# Designing a minibinder against a Finegoldia isochorismatase-like protein

The target is an isochorismatase-like domain-containing protein from Finegoldia.

Target sequence: MEKFNVNKDDMIILLIDLQEKLVPVLHDNEYVINHTKAVLEMARIYDIPVITTRQYPKGLGDTVECLKEYETKVFDKVDFTAKLDDVMNEIKKTGRKQIVVVGAETHICVYQTIRDLIDDYKMIVLEDCVTSRRVENKMNAIANFREMNCLVINSETLIFDILKRAGSAEFKTLSKLIK

Starting binder sequence: NRAREIMSRFDLDDPEGREAHNVFYTIYYILGEIGPVPEVVRQFLDAAEDFSPEYAELFLEMAREFQ

Backbone model:
């Protein structure tokens, strides 16, 4: 099935709204941040582009400190969807068609972004890298993503699929971050 | 409730109205859950400065409800 074939050379990471005032109130935030960091480290190792959004940073603040080193292109928004002209221009510059979505909130900004892009891109959600303030909202959105022909996997599945085999240095580094 | 009444008065067919509505939502439903109340009030007052008078008044109205 082509839906389940991931290709690191055709991939982008879209990091949505993991901000200073929002993250502390998210369900399972430490777990989600740690797994998101592992995915971003993988992106750095394999030169996978990362595009970041921030919702109303005047109120919600900056991307959380531990993820800032992975930022390259950052776009501010008040729309809930990340389908912004600026963001789409950056995605189009890459020529890449597989978008891995991480961030929050799963049922608002993540949901609207996936719905807006699903007809034009292969959308991949990492269920251990997305969350909401309430777990019920996250779980409902995840169920809807599966209905939308979105690939729902987790960080470990993605990282091991990209690795294909146990590589010595990369495998050790990434395996340690995932646990 | 009062926040929903105020939010219904943003004109969502107007691009500025939609932007203001989304900012109001972010302050009320996200920052409002976090607190503290003086910070939420400050955010409403600050946001009012970014919009046309009609929308700005909605932010000021909500700030008064917290005080």
């Amino acid at each position: 099935m082509e839906k389940f074939n991931v290709n690191k050379d055709d991939m982008i990471i879209l990091l949505i709204d993991l901000q200073e005032k929002l993250v502390p109130v998210l369900h399972d935030n430490e777990y989600v941040i740690n797994h998101t960091k592992a995915v971003l480290e993988m992106a750095r190792i394999y030169d996978i582009p990362v595009i970041t959004t921030r919702q109303y940073p005047k109120g919600l603040g900056d991307t959380v400190e531990c993820l800032k080193e992975y930022e390259t292109k950052v776009f501010d928004k008040v729309d809930f969807t990340a389908k912004l002209d600026d963001v789409m221009n950056e995605i189009k510059k890459t020529g890449r068609k597989q978008i891995v979505v991480v961030g929050a909130e799963t049922h608002i900004c993540v949901y609207q972004t996936i719905r807006d892009l699903i007809d034009d891109y292969k959308m991949i959600v990492l269920e251990d890298c997305v969350t909401s303030r309430r777990v019920e909202n996250k779980m409902n959105a995840i169920a809807n993503f599966r209905e939308m022909n979105c690939l729902v996997i987790n960080s470990e599945t993605l990282i091991f699929d990209i690795l294909k085999r146990a590589g010595s240095a990369e495998f050790k580094t990434l395996s340690k971050l995932i646990k | 409730n009062r926040a929903r009444e105020i939010m219904s008065r943003f004109d969502l067919d107007d691009p500025e109205g939609r932007e203001a509505h989304n900012v109001f939502y972010t302050i009320y439903y996200i920052l409002g859950e976090i607190g503290p109340v003086p910070e939420v009030v400050r955010q409403f007052l600050d946001a009012a400065e970014d919009f046309s008078p009609e929308y700005a008044e909605l932010f000021l109205e909500m700030a008064r409800e917290f005080q």

All structures and binding effects described here are computed predictions, not measurements.

## Candidate 1

The starting design serves as the template, and the first mutation changes leucine 31 to lysine. In the binder's second helix, this leucine rests against the target's Gly59 and Leu60.

The candidate is predicted to bind worse, so the template stays. Lys31 finds no lasting contact. The binder's Tyr29 gains a hydrogen bond to target Glu105, but its Glu33 and Ile34 lose contacts. A charged side chain probably suits this nonpolar patch poorly.

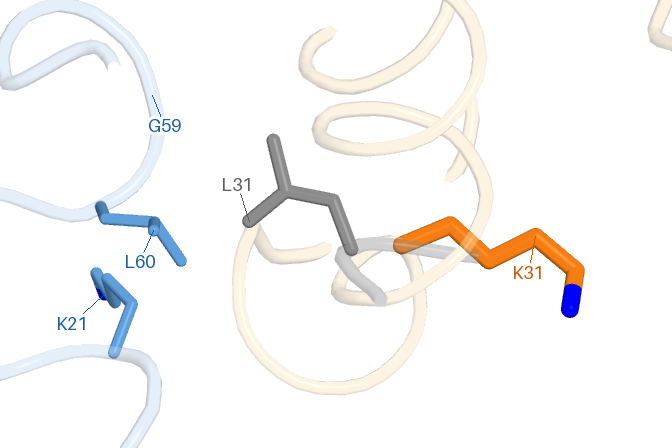
Leucine 31 to lysine near target Lys21, Gly59 and Leu60, with the old side chain gray, the new one orange and target residues blue. In every panel, a dashed line is a polar contact in that particular model; the text follows the consensus of the predictions, so the two can differ.

## Candidate 2

Two mutations come together: tyrosine 29 to glutamate and glycine 35 to valine. Tyr29 makes a backbone hydrogen bond to target Arg133, while Gly35, in a loop, has no regular partner.

Predicted binding is essentially unchanged, and neither mutation is kept. Glu29 preserves the hydrogen bond, which plausibly does not need the ring, and Val35 only grazes target Lys21.

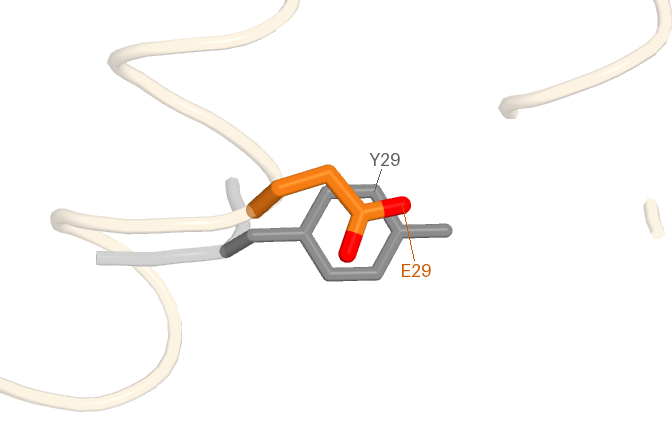
Tyrosine 29 to glutamate, with no target residue near enough to show.

## Candidate 3

This candidate pairs glycine 35 to valine with aspartate 50 to glutamate. Gly35 makes no stable contact, and Asp50, in the third helix, forms a salt bridge with target Lys58.

The result is expected to be a stronger binder and becomes the template. Glu50 keeps the salt bridge and also lies against Lys58, while Val35 brushes target Lys21. Glutamate's extra methylene may give a better fit to the lysine, although neither mutation is tested alone.

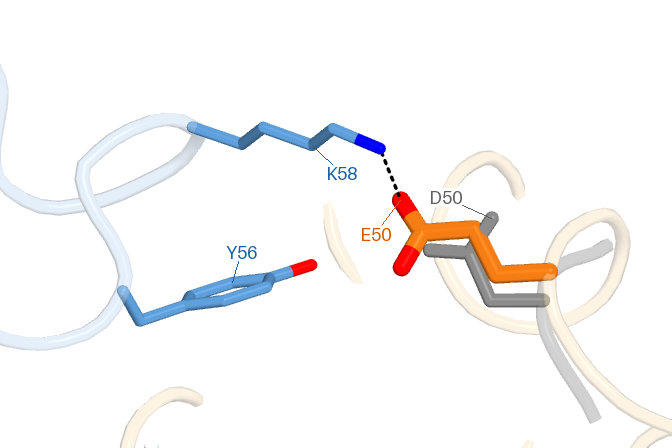
Aspartate 50 to glutamate beside target Tyr56 and Lys58.

## Candidate 4

At the end of the second helix, isoleucine 34 is changed to serine. The isoleucine leans on the target's Lys21 and Val25.

This mutation is predicted to improve binding and is carried forward. Ser34 stays against Lys21 and hydrogen-bonds to its backbone. The binder's Leu31 and Val35 now also settle against that lysine, and Glu50 gains a hydrogen bond to target Tyr56, although Asn22 loses some contact with target Val78 and Asp79. The small hydroxyl side chain probably supplies a polar anchor while letting its neighbors approach.

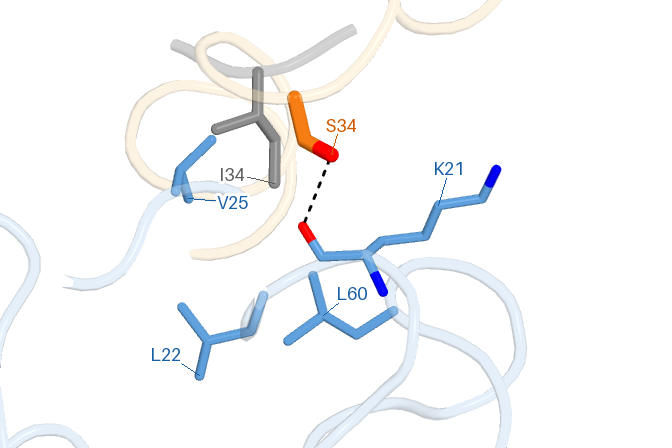
Isoleucine 34 to serine among target Lys21, Leu22, Val25 and Leu60.

## Candidate 5

The mutation is methionine 62 to glutamine, at a fourth-helix position that does not engage the target.

The candidate ranks about level with the template, which is retained. Gln62 also stays clear of the target, which likely explains the indifference.

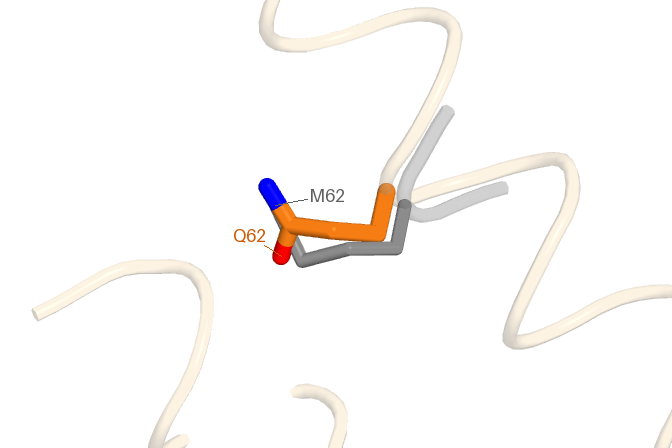
Methionine 62 to glutamine, too far from the target for any of its residues to appear.

## Candidate 6

In the middle of the second helix, threonine 26 is changed to phenylalanine. The threonine sits against the target's Tyr56 and Leu60.

The mutation is predicted to weaken binding greatly and is discarded. Phe26 reaches target Gln55, Tyr56, Val78 and Phe80 but leaves Leu60. Elsewhere, the binder's Ser34 no longer nestles against target Lys21, and Glu50 loses its hydrogen bond to Tyr56. The ring is probably too bulky here, shifting the binder even as it finds new neighbors.

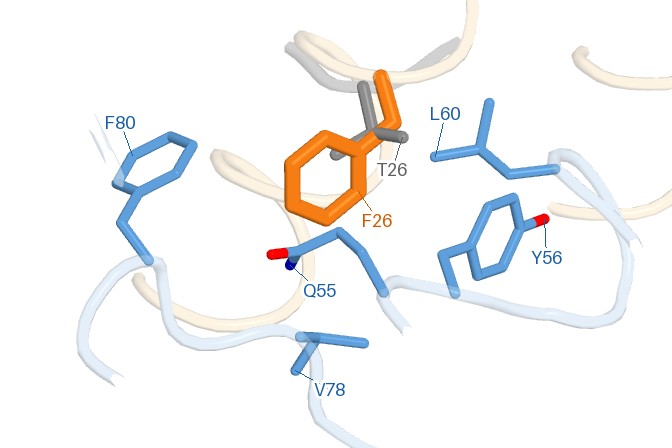
Threonine 26 to phenylalanine amid target Gln55, Tyr56, Leu60, Val78 and Phe80.

## Candidate 7

Here the mutation is leucine 31 to glutamine. In the current template, the leucine contacts the target's Lys21, Gly59 and Leu60.

This candidate is expected to be a much weaker binder, and leucine stays. Gln31 still meets Gly59 and Leu60 but not Lys21. Also lost are the salt bridge from binder Glu33 to target Arg134 and the hydrogen bond from binder Gln43 to the backbone of target Lys58. Taken with the lysine result, this suggests that the site disfavors polar groups, charged or not.

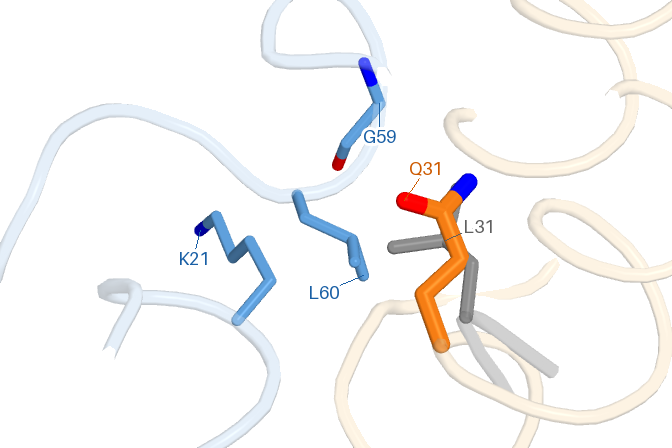
Leucine 31 to glutamine next to target Lys21, Gly59 and Leu60.

## Candidate 8

Glutamate 19 to arginine is combined with leucine 31 to phenylalanine. Glu19, early in the second helix, touches target Val78, and Leu31 lies against target Lys21, Gly59 and Leu60.

The pair is predicted to impair binding severely, so the template stands. Arg19 still touches Val78, while Phe31 keeps Lys21 and Gly59 but loses Leu60. A flat ring may fit less well than a branched chain, though the charge reversal at position 19 could also be responsible.

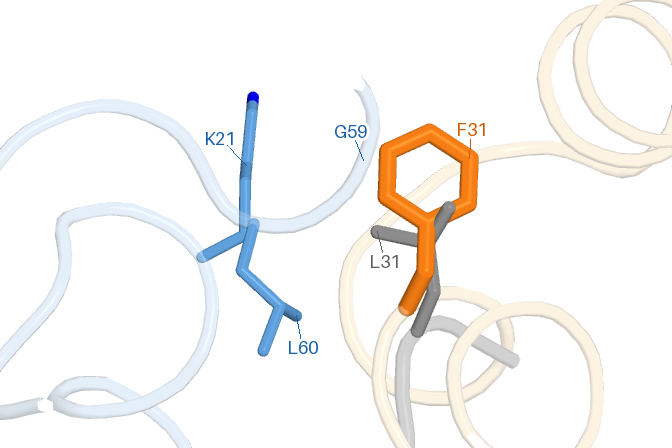
Leucine 31 to phenylalanine near target Lys21, Gly59 and Leu60.

## Candidate 9

The next mutation is glutamate 33 to tyrosine. From the second helix, the glutamate forms salt bridges with the target's Arg133 and Arg134.

The candidate ranks worse and is set aside. Tyr33 lies along Arg133 but cannot form salt bridges. A new hydrogen bond from binder Thr26 to target Gln55 apparently does not make up for the lost charge pairing.

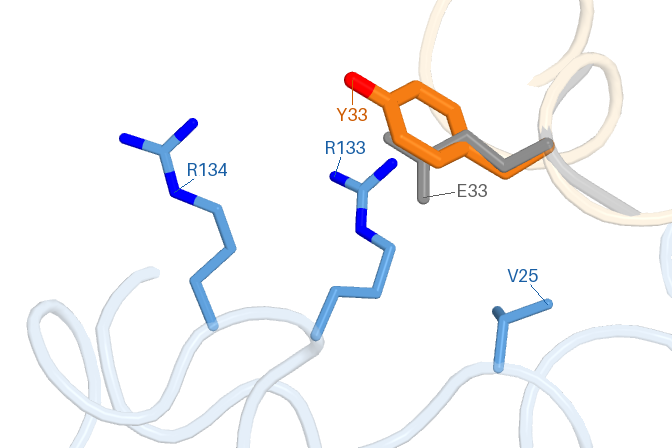
Glutamate 33 to tyrosine near target Val25, Arg133 and Arg134.

## Candidate 10

This candidate combines asparagine 22 to lysine with glutamate 33 to tyrosine. Asn22, in the second helix, hydrogen-bonds to the backbone of target Val78 and touches target Phe80. Glu33 pairs with target Arg133 and Arg134.

The combination is predicted to bind far worse and is dropped. The model cannot place the binder reliably, so its contacts cannot be interpreted. Because Tyr33 alone costs less, Lys22 probably adds harm, perhaps by removing the short amide that meets the target backbone.

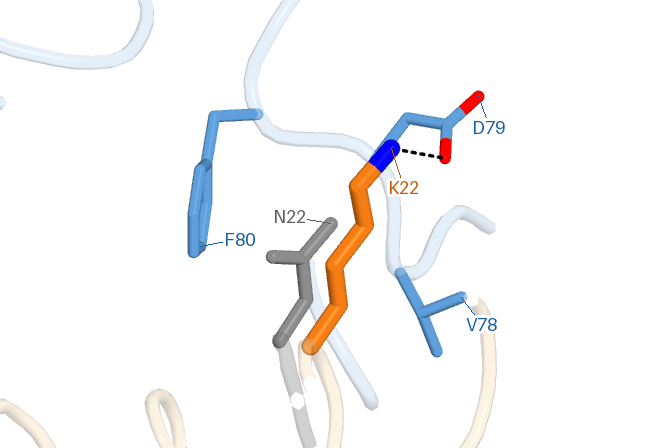
Asparagine 22 to lysine, shown with target Val78, Asp79 and Phe80.

## Candidate 11

The mutations are glutamate 19 to phenylalanine and glutamine 43 to alanine. Glu19 touches target Val78, and Gln43, in the third helix, hydrogen-bonds to the backbone of target Lys58.

Together they are predicted to weaken binding, and neither is adopted. Phe19 keeps the Val78 contact, but Ala43 no longer reaches the target. Salt bridges appear from binder Arg18 to target Asp79 and from binder Glu39 to target Lys21. Either the lost hydrogen bond or the added bulk at position 19 may outweigh these gains.

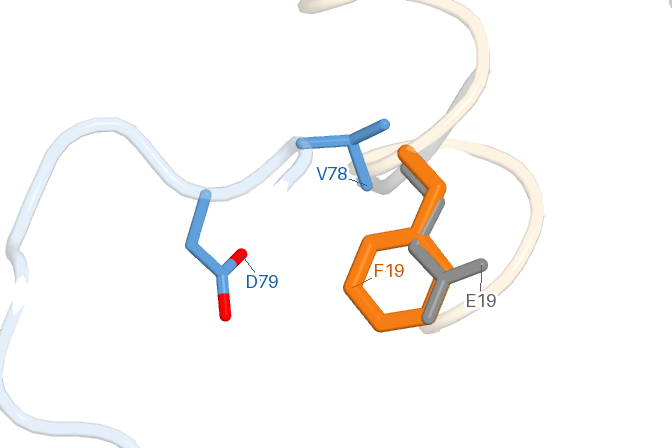
Glutamate 19 to phenylalanine beside target Val78 and Asp79.

## Candidate 12

Tyrosine 25 to phenylalanine accompanies glutamine 43 to tryptophan. Tyr25, in the second helix, rests on target Phe80 and Ile108, while Gln43 bonds to the backbone of target Lys58.

This design ranks far worse, leaving the template in place. Phe25 keeps the same partners, and Trp43 trades the hydrogen bond for contact with target Gly59. The binder's Ser34 and Val35 ease away from target Lys21, and Glu50 loses its bond to target Tyr56. The large indole may push the binder out of position, but the missing tyrosine hydroxyl could matter too.

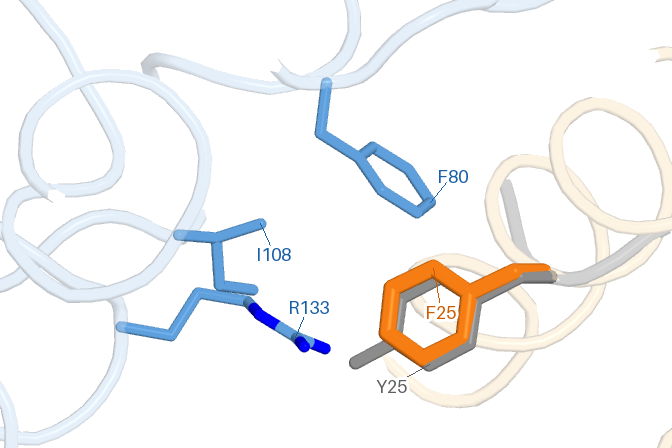
Tyrosine 25 to phenylalanine near target Phe80, Ile108 and Arg133.

## Candidate 13

Two second-helix mutations are made: isoleucine 27 to glutamate and glutamate 33 to leucine. Ile27 contacts target Tyr56, and Glu33 pairs with target Arg133 and Arg134.

The candidate is expected to be a far weaker binder and is not kept. Glu27 hydrogen-bonds to Tyr56, while Leu33 touches target Val25 in place of the arginines. The binder's Leu31 also loses target Gly59 and Leu60. Placing a charge among nonpolar contacts and removing the salt bridges are both plausible causes.

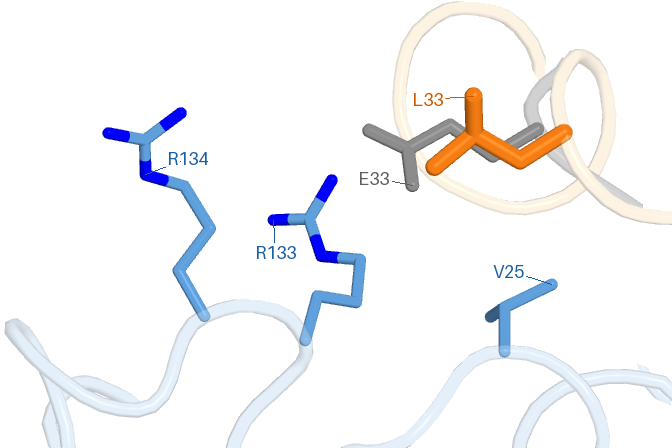
Glutamate 33 to leucine near target Val25, Arg133 and Arg134.

## Candidate 14

Glutamate 19 to alanine is paired with tyrosine 25 to tryptophan. Glu19 touches target Val78, and Tyr25 lies against target Phe80 and Ile108.

These mutations are predicted to strengthen binding, and both enter the template. Ala19 only skims Val78, while Trp25 keeps the tyrosine's partners. The broader ring may cover this hydrophobic patch better, and alanine favors a helix and removes a charge near target Asp79. The contacts do not show which change matters more.

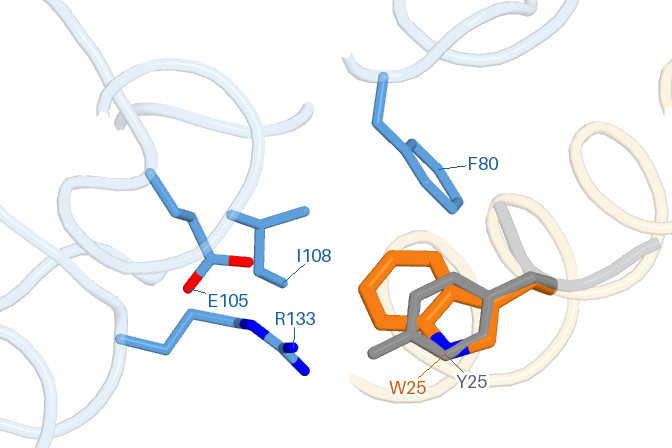
Tyrosine 25 to tryptophan among target Phe80, Glu105, Ile108 and Arg133.

## Candidate 15

In the third helix, valine 41 is changed to isoleucine. The valine has no persistent contact with the target.

The mutation is predicted to leave binding much as it was and is not retained. Ile41 makes no contact either, so this conservative change probably goes unfelt at the interface.

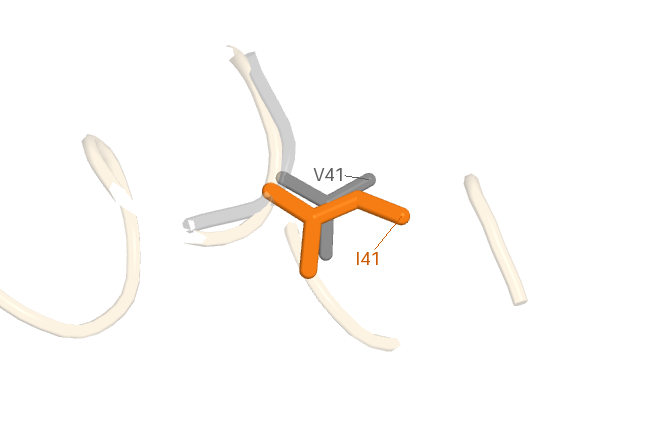
Valine 41 to isoleucine, with no target residue within drawing range.

## Candidate 16

Two third-helix mutations follow: valine 40 to glutamine and glutamine 43 to threonine. Val40 is off the interface, whereas Gln43 hydrogen-bonds to the backbone of target Lys58.

The candidate ranks about the same, and the template stays. Gln40 remains off the interface, and Thr43 gives up the bond, only lightly contacting target Tyr56 and Gly59. The binder's Glu39 gains a salt bridge to target Lys21, and Glu50 moves against Tyr56. The Gln43 bond therefore seems dispensable in this setting.

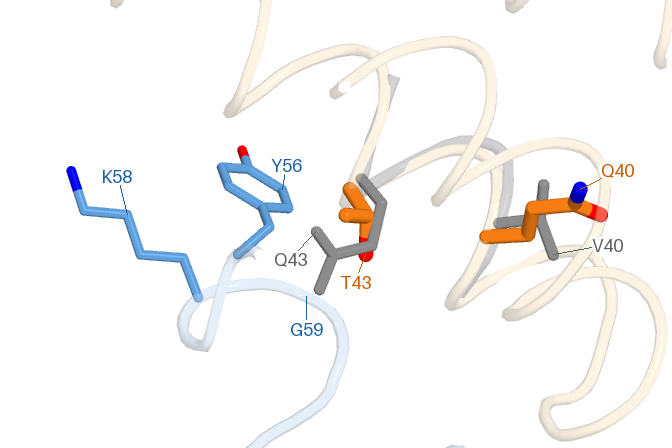
Valine 40 to glutamine and glutamine 43 to threonine, shown with target Tyr56, Lys58 and Gly59.

## Candidate 17

The mutation is arginine 64 to alanine, in the fourth helix, where the arginine has no target partner.

Predicted binding hardly changes, and the template is kept. Ala64 likewise touches nothing on the target, suggesting that this position contributes little to recognition.

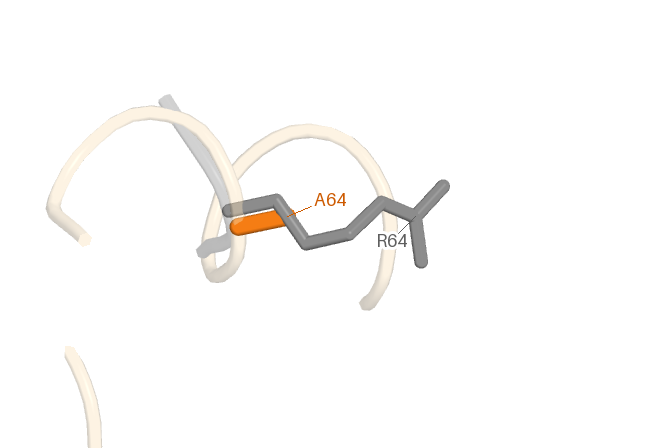
Arginine 64 to alanine, with no target residue close by.

## The final design

The best design is candidate 14, which is predicted to bind far better than the starting design, with a confidently modelled interface. It carries glutamate 19 to alanine, tyrosine 25 to tryptophan, isoleucine 34 to serine, glycine 35 to valine and aspartate 50 to glutamate.

Final binder sequence: NRAREIMSRFDLDDPEGRAAHNVFWTIYYILGESVPVPEVVRQFLDAAEEFSPEYAELFLEMAREFQ

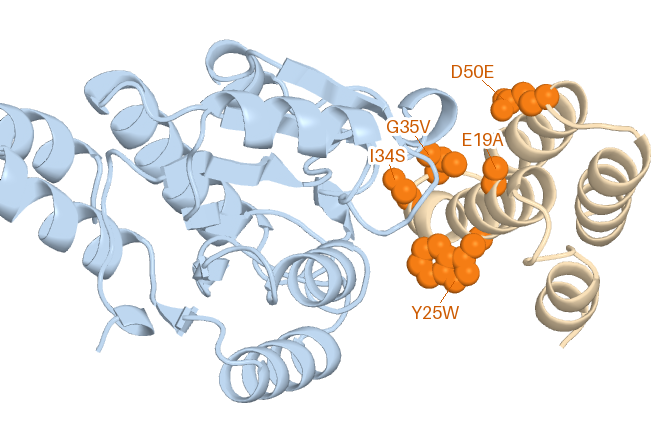
The final complex, with the target pale blue, the binder pale orange and the side chains that differ from the start as orange spheres.

## What this target wants from a binder

The predictions favor an interface carried by the binder's second helix, with a closely fitted, largely nonpolar center. Compact Thr26 and aliphatic Val23, Ile27, Ile30 and Leu31 cover the target surface around Tyr56, Gly59, Leu60 and Val78, although positions 23 and 30 were never varied. Tryptophan at 25 suits target Phe80 and Ile108, with the caveat that its gain came together with alanine at 19.

Around this center, the predictions favor well-placed polar groups. The binder's Asn22 and small Ser34 bond to the target backbone at Val78 and Lys21, with Val35 alongside that lysine. Glutamates at 33 and 50 meet the positive charges of target Arg133 and Lys58. Binder positions 29, 40, 41, 62 and 64 appear tolerant of the changes tried, and 43 accepts glutamine or threonine.

The predictions argue against a bulky ring at 26, a polar or charged side chain at 31, and loss of the acid at 33. Lysine at 22, glutamate at 27, phenylalanine at 25 or 31, alanine or tryptophan at 43, and large residues at 19 are also suspect, though each appears only in a paired mutation. Throughout, a new contact is a poor bargain if the mutation disturbs the fit of its neighbors.